Nanobody design against a thioesterase superfamily protein

An arginine on one of the target's strands lay beneath the nanobody's CDR3 loop, in a site that also took in neighboring strands, a helix and nearby loops. The target was a thioesterase superfamily protein from Alphaproteobacteria. All structures here were modeled, and every effect on binding is a prediction drawn from them, not a measurement.

Target sequence: MTLDEANEVLRERFAPWIQDLRLAIEAIHDGRVRMRLPNSPHIARTGGMICGQALMATADTAMVFAVASRFGGFREMATVTQNTSFLRAARAGDLIAEIRILKAGRTLVFGEATMTVEGEDEPAAHATMTYAIAPAKA

Starting nanobody (VHH): QVQLVESGGGLVQPGGSLRLSCVDSRSILRDYNANWYRQAPGKERELVAALMVDGDPYYADSVKGRFTISRDNAKNTVYLQMRDLKPEDTAVYYCNLYNIDDFKSLPWGQGTQVTVSS

In silico complex, binder last:
């Protein structure tokens, strides 16, 4: 999957409110994704921090592309679990989500997201995720 | 410590061309994805073009067909060829090297100013 193909899908194939996040994929390769969530007023809560819903949506969206990049294309898939820990306030910059697949089985894929405000060393959030994918044949 | 040095910016008329360069002093370019970002005054930094290690390019919609990213690994240099420049392209342009395998990027350079005006 090329970076251009991935970003085209991101702009066209997700719910309008996900598109309103203006997410961008900056790198994608074999089960790894770097995704940017622009910091903007419409996703800020009181105090100017990025709301947790935007962080969870970013991780979930990025995992879709991590799976597609590992399998050479999109499959029918469904999130089974996401467990997200919110570790510190995400202020003063864009959020960088870095996703990697931990294990890709025939029907289950396990992944991890680390979400860090650009320029900071410590993560703002961390998630583990499990996705179910459709088998290649019926 | 690795330093990235951007150059090639300047003042140009609308419709003009510039070629930006980014030099990696540590000669590690072949192992990194290369990116060009830009930041106009009062705006957020945005990704303009990317070139994956395998040569897969990406361009923002606002620059498709006008900008071309390339690399020369022997010279440890990344280029951004900009054609048909518009006032909206006015910004400081930054290059960035990013390794997707360990999620590490090099420190930002100082950038190079591009100004498009009549």
């Amino acid at each position: 999957m090329t970076l251009d193909e991935a970003n085209e899908v991101l702009r066209e194939r997700f719910a309008p409110w996900i598109q309103d996040l203006r997410l961008a994929i900056e790198a994608i390769h074999d089960g790894r994704v770097r995704m940017r969530l622009p910091n903007s007023p419409h996703i800020a809560r009181t105090g100017g921090m990025i709301c947790g819903q935007a962080l969870m949506a970013t991780a979930d969206t990025a995992m879709v592309f991590a799976v597609a990049s590992r399998f050479g294309g999109f499959r029918e898939m469904a999130t089974v679990t996401q467990n997200t820990s919110f570790l510190r306030a995400a202020r003063a910059g864009d959020l960088i989500a870095e996703i990697r697949i931990l294990k890709a089985g025939r029907t289950l894929v396990f992944g991890e997201a680390t979400m860090t405000v650009e320029g900071e060393d410590e993560p703002a959030a961390h998630a583990t995720m499990t996705y179910a994918i459709a088998p290649a044949k019926a | 410590q690795v330093q990235l040095v951007e150059s090639g910016g300047g003042l140009v008329q609308p419709g003009g061309s510039l070629r930006l360069s980014c030099v990696d002093s540590r000669s590690i370019l072949r192992d990194y994805n290369a990116n060009w970002y830009r930041q106009a005054p009062g705006k957020e930094r945005e990704l303009v073009a990317a070139l994956m290690v395998d040569g897969d390019p990406y361009y923002a919609d606002s620059v498709k067909g006008r900008f071309t990213i390339s690399r020369d690994n022997a010279k440890n240099t990344v280029y951004l060829q900009m054609r048909d420049l518009k006032p909206e392209d006015t910004a400081v342009y930054y290059c960035n090297l990013y390794n997707i395998d360990d999620f590490k990027s090099l420190p930002w350079g100082q950038g190079t100013q591009v100004t498009v005006s009549s």

Residues are numbered sequentially along each chain, not by an antibody scheme. At the start, binder I100, D101 and F103 gathered around that arginine, target R32, with binder Y98 close by. Binder Y58 in CDR2 rested on the target's helix, and framework residues reached target D4, R11, E26 and E118. Each step made replacements in the binder and was compared with the best design so far.

Step 1. Y58P and I100F were made together. Binder Y58 had rested on target L3, D4 and N7, and binder I100 on target A27, R32 and V33. Predicted affinity fell sharply, and the starting design was kept. The variant had no reliable placement on the target. Proline gives up the broad tyrosine ring and phenylalanine may crowd the space that isoleucine filled, so either could have been responsible.

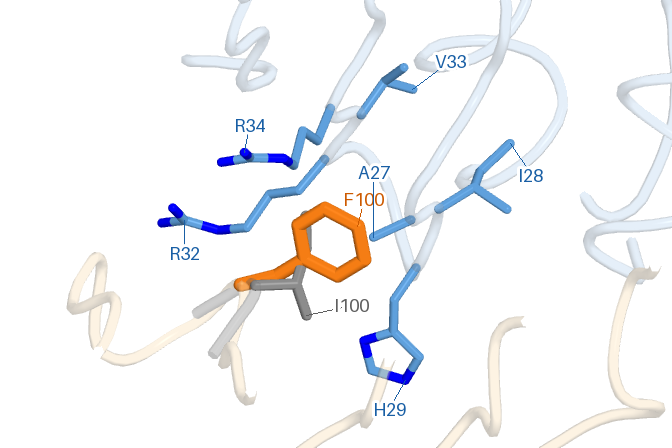
I100F overlaid on the earlier pose near target A27, R32 and V33, with the old side chain gray, the new one orange and target residues blue. Each close-up shows one of several predicted models, with close polar atoms joined by dashes; the text counts only contacts that most of the models share.

Step 2. F103L replaced the CDR3 ring that lay against target R32, E98 and R100. It was expected to weaken the complex greatly and was dropped. No dependable bound arrangement emerged. Leucine is also hydrophobic, so the result suggested that the size and flatness of phenylalanine mattered, as a ring can lie along the long side chains of arginine and glutamate.

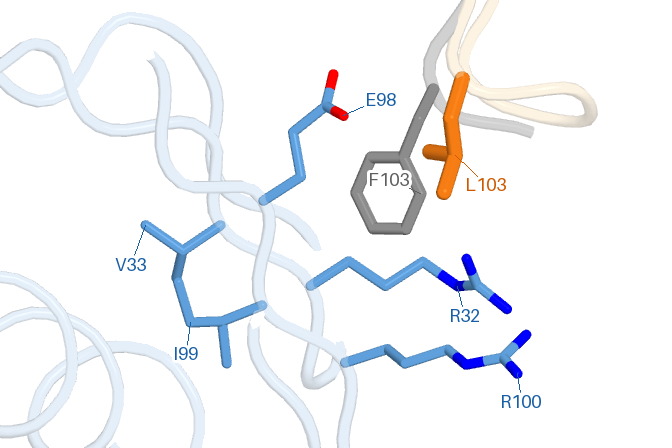
F103L overlaid on the earlier pose near target R32, E98 and R100.

Step 3. D102Y changed a CDR3 residue with no lasting contact with the target. The variant was predicted to bind better and became the best design so far. Binder Y102 made no lasting contact either, but its neighbor F103 now also touched target I99. The benefit was presumably indirect, perhaps through loop shape or the removal of a negative charge.

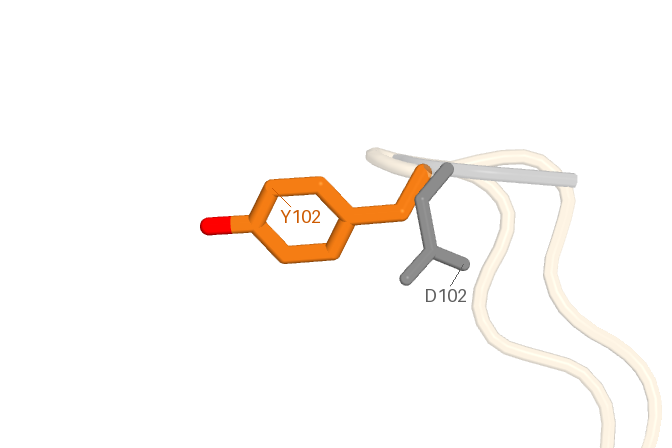
D102Y, with no target residue close enough to be drawn.

Step 4. D54N and D101E came next. Binder D54 in CDR2 had no steady partner, and binder D101 by then only grazed target H29 and R32. The pair improved predicted binding, and both were carried forward. Binder E101 formed a salt bridge with target R32, N54 stayed clear of the target, and binder D56 lost its packing on target T2. The extra methylene of glutamate plausibly brought the acid within reach of the arginine, although a contribution from D54N could not be excluded.

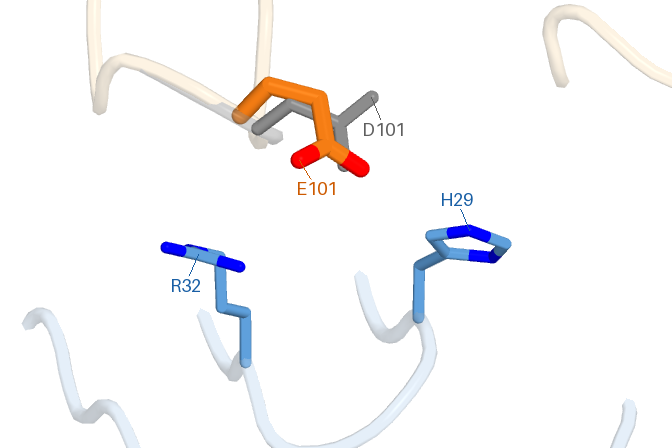
D101E beside target H29 and R32.

Step 5. Y58L replaced the tyrosine then resting on target L3 and D4. The modeled interface was less stable, and the tyrosine was retained. Binder L58 touched target L3, D4 and N7, while binder M52 and D56 regained contacts seen at the start. Elsewhere, binder Y37 stopped packing on target E26, and binder E44 lost a salt bridge with target R22. The smaller side chain may have let the nanobody tilt toward the helix at the framework's expense.

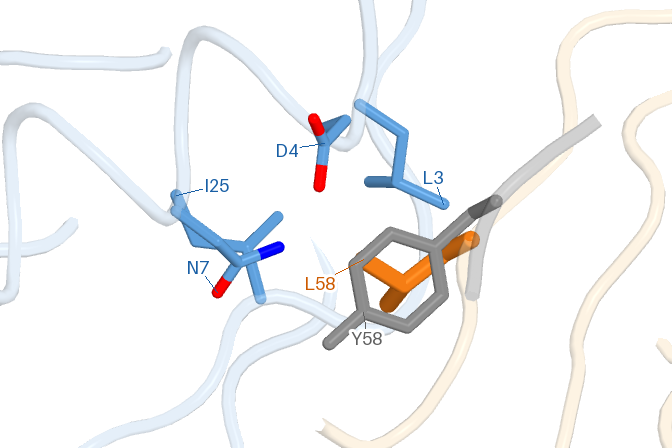
Y58L among target L3, D4, N7 and I25.

Step 6. Y98L was paired with S105T. Binder Y98 had packed against target A27 and R34 and hydrogen-bonded to target E98, whereas binder S105 only brushed target R34. Computed affinity went down steeply, and neither replacement was kept. The model could not place the variant with confidence. Leucine has neither the ring nor the hydroxyl of tyrosine, making Y98L the likelier cause, though it was not tested alone.

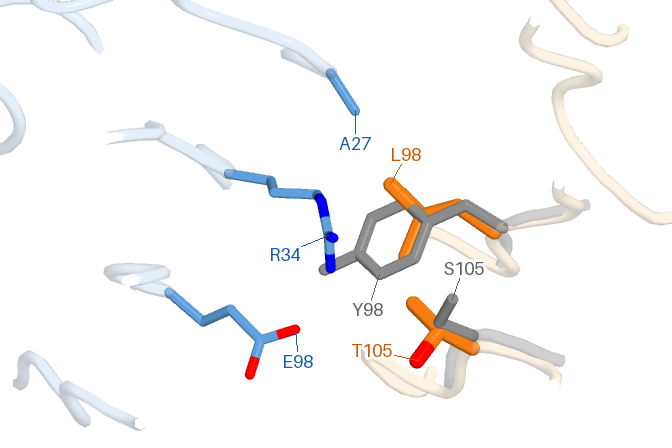
Y98L and S105T overlaid on the earlier pose near target A27, R34 and E98.

Step 7. P57I in CDR2 and L106V in CDR3 changed residues that had no steady hold on the target. Together they were expected to strengthen the complex, and both entered the best design so far. Neither new side chain gained a partner, and binder F103 lost its contact with target I99. The contacts did not explain the gain.

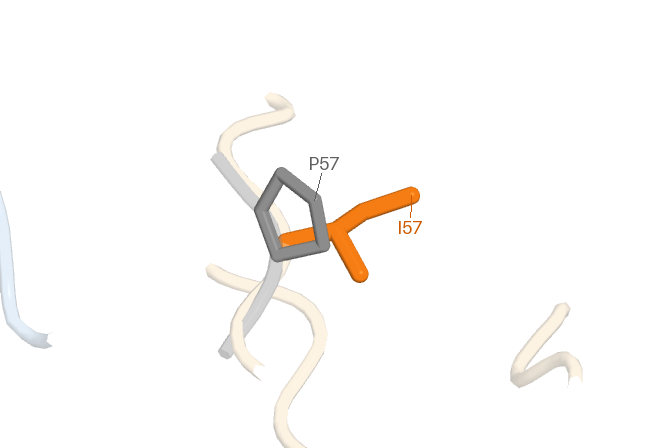
P57I, with no target residue near enough to appear.

Step 8. R30K was combined with I100L. Binder R30 in CDR1 had no regular target contact, while binder I100 now sat against target A27, I28, H29 and R32. The variant was predicted to bind worse and was set aside. Binder K30 remained out of contact, and L100 kept the isoleucine's neighbors and added target V33. Among other shifts, binder E101 traded its salt bridge with target R32 for a backbone hydrogen bond. Leucine's different branching may have nudged the loop and broken the charge pair, but R30K could also have played a part.

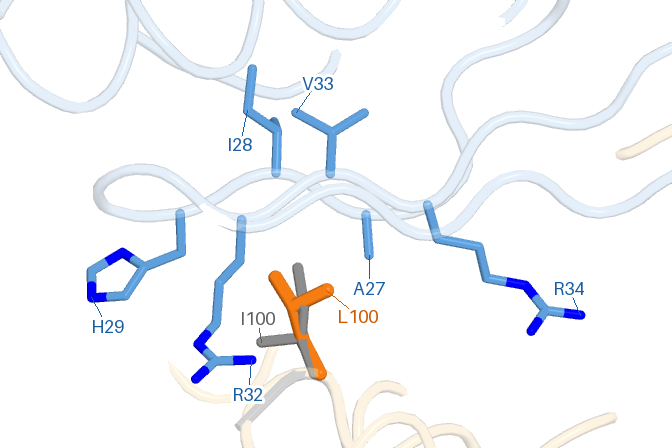
I100L against target A27, I28, H29, R32 and V33.

Step 9. Y98G and F103W altered the binder's tyrosine at target A27, R34 and E98 and its phenylalanine at target R32, E98 and R100. They weakened predicted binding severely and were discarded. No trustworthy complex was obtained. Glycine would leave a gap and loosen the loop, and tryptophan may have been too bulky, but their effects could not be separated.

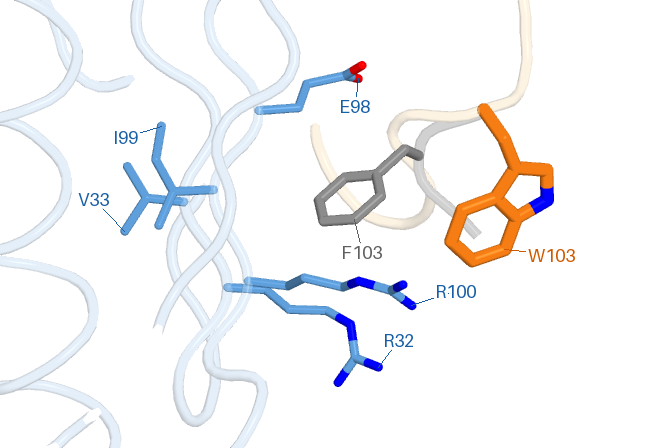
F103W overlaid on the earlier pose near target R32, E98, I99 and R100.

Step 10. F103D and S105T replaced the binder's ring at target R32, E98 and R100 and the serine at the edge of target R34. The interface was predicted to be far less stable, and the best design so far stood. The variant found no convincing position. An acid might seem suited to the target's arginines, but aspartate is short, offers little packing surface and would also face target E98. Loss of the ring was the probable cause, in line with step 2.

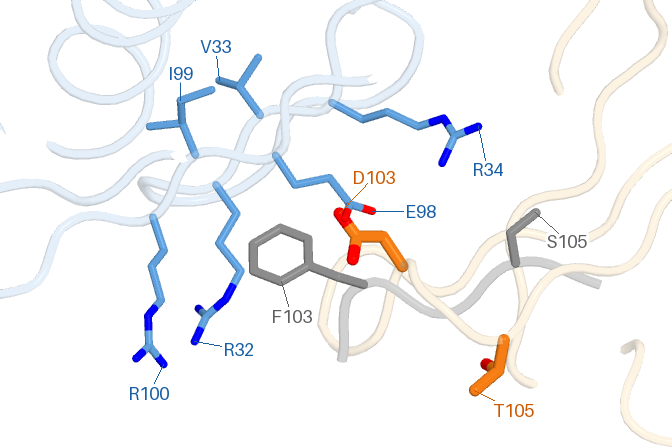
F103D and S105T overlaid on the earlier pose near target R32, R34, E98 and R100.

Step 11. Y98K and F103H changed the binder aromatics that shared target E98, one also touching target R34 and the other target R32 and R100. Predicted affinity dropped a long way, so both were abandoned. The binding mode was unresolved. Lysine could in principle pair with the glutamate but would sit near an arginine, and histidine is smaller and more polar than phenylalanine. Either may have undone the packing.

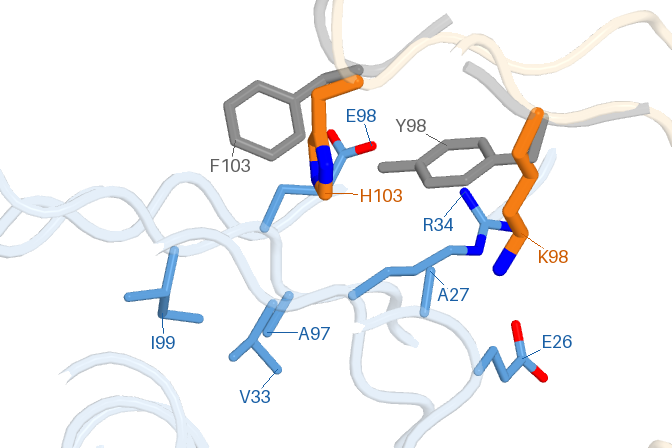
F103H and Y98K overlaid on the earlier pose near target A27, R34 and E98.

Step 12. Y58H and I100W replaced the binder's tyrosine on target L3 and D4 and its isoleucine on target A27, I28, H29 and R32. The pair was expected to weaken the complex substantially and was not adopted. The model settled on no clear pose. As in step 1, a large ring at binder position 100 may not have fitted, but position 58 had again changed with it.

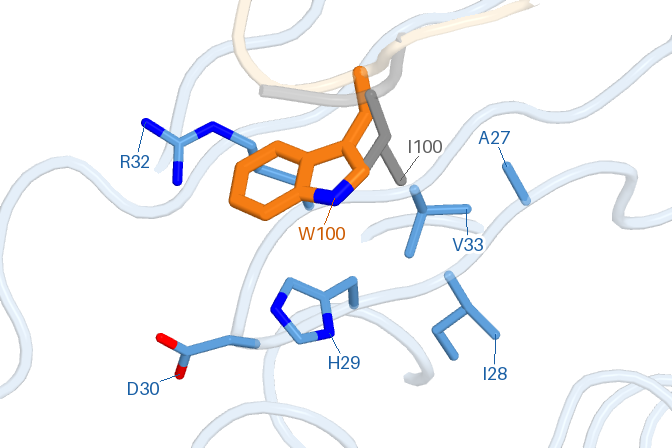
I100W overlaid on the earlier pose near target A27, I28, H29 and R32.

Step 13. Y59I and S105G changed binder residues that only skimmed target D4 and R34, respectively. The variant bound worse in the prediction and was not kept. Binder I59 still grazed target D4, G105 had no steady contact, and binder F103 regained target I99. These small shifts gave no clear explanation, though glycine may have made CDR3 more flexible.

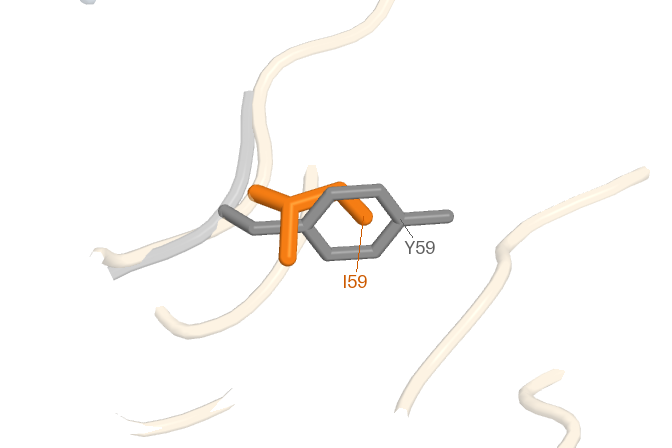
Y59I, with no target residue close enough to be shown.

Step 14. Y98P and I100N replaced the binder's tyrosine at target A27, R34 and E98 and its isoleucine along target A27, I28, H29 and R32. They greatly reduced predicted binding and were dropped. The variant could not be positioned reliably. Proline removes the ring and hydroxyl and constrains the backbone, while asparagine puts a polar amide where a hydrocarbon had packed. Either could account for the loss.

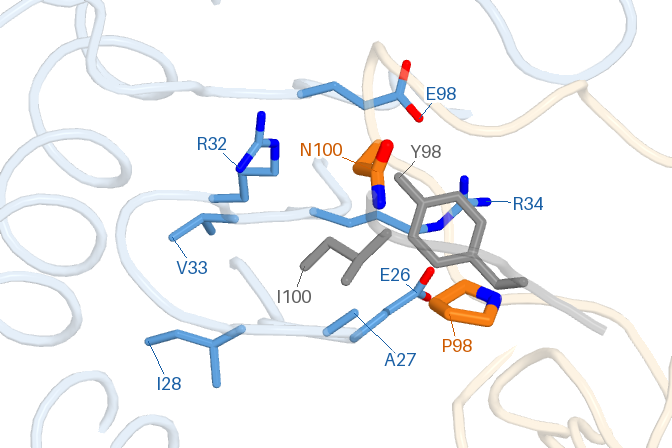
I100N and Y98P overlaid on the earlier pose near target A27, I28, R32, R34 and E98.

Step 15. F103Y and S105R changed the binder's ring on target R32, E98 and R100 and the serine brushing target R34. The complex was predicted to be much less stable, and neither was retained. No confident arrangement was found. The added hydroxyl may have lacked room, or the new arginine may have been repelled by target R34, so tyrosine alone at binder position 103 remained untested.

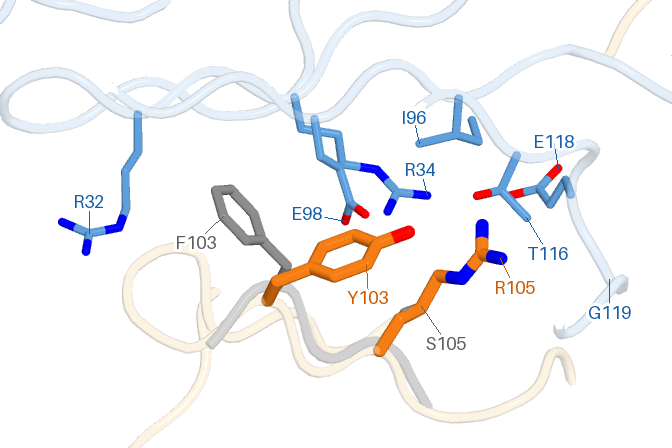
F103Y and S105R overlaid on the earlier pose near target R32, R34, E98 and E118.

Step 16. A34S in CDR1 and Y102R in CDR3 replaced binder residues with no steady target partners. Predicted affinity went up, and both were kept. Neither new residue made a lasting contact, but binder E44 now packed on target R22, and binder E101 added a backbone hydrogen bond to target R32 alongside its salt bridge. The replacements may have settled the loops indirectly, and their shares of the gain were unknown.

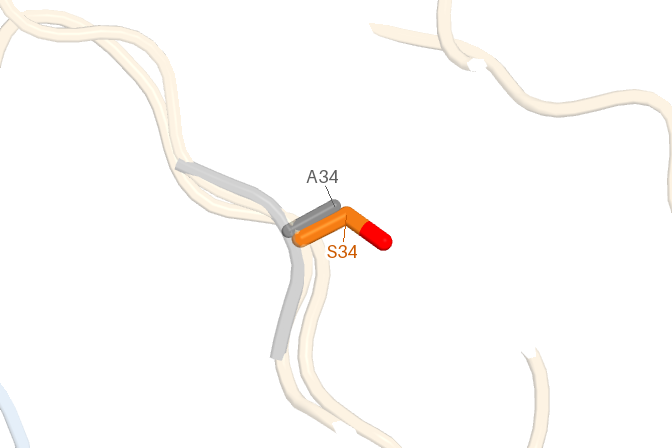
A34S, with no target residue near enough to be drawn.

The design from step 16 was the best overall. It carried A34S, D54N, P57I, D101E, D102R and L106V, had a confidently modeled interface, and was predicted to bind far better than the starting nanobody.

Final sequence: QVQLVESGGGLVQPGGSLRLSCVDSRSILRDYNSNWYRQAPGKERELVAALMVNGDIYYADSVKGRFTISRDNAKNTVYLQMRDLKPEDTAVYYCNLYNIERFKSVPWGQGTQVTVSS

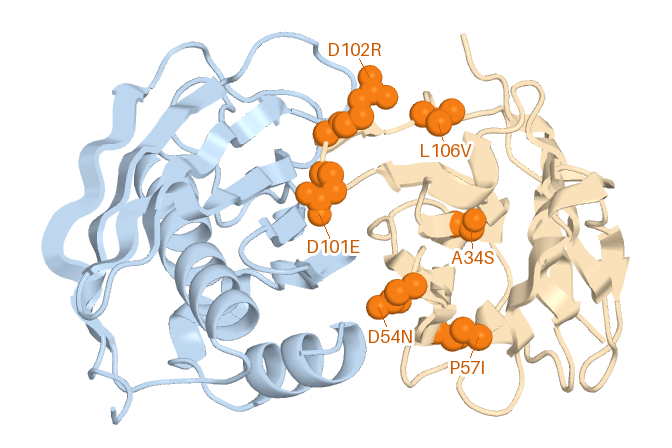
The whole final complex, with the target pale blue, the binder pale orange and the side chains that differ from the start as orange spheres.

The predictions favored a CDR3 fitted closely around target R32. They favored phenylalanine at binder position 103 against target R32, E98 and R100, isoleucine at position 100 along the stretch from target A27 to R32, and glutamate at position 101 to pair with R32. Tyrosine was preferred at binder position 98, packing on target A27 and R34 and hydrogen-bonding to target E98, and at position 58, on target L3 and D4. The evidence was most direct for binder positions 103 and 58, since 98, 100 and 101 were never changed alone.

The framework contacts were never varied, but the favored design used binder Y37 and L47 on target E26, binder W108 on target E118, and salt bridges from binder E44, D61 and K64 to target R22, R11 and D4, respectively. The predictions argued against swapping the interface aromatics, even for similar residues, and against bulky or polar side chains at binder position 100. Extra contacts were not in themselves a sign of improvement. The predicted gains came with the core packing residues left intact, a longer acid facing target R32, and replacements at loop positions that made no steady contact with the target.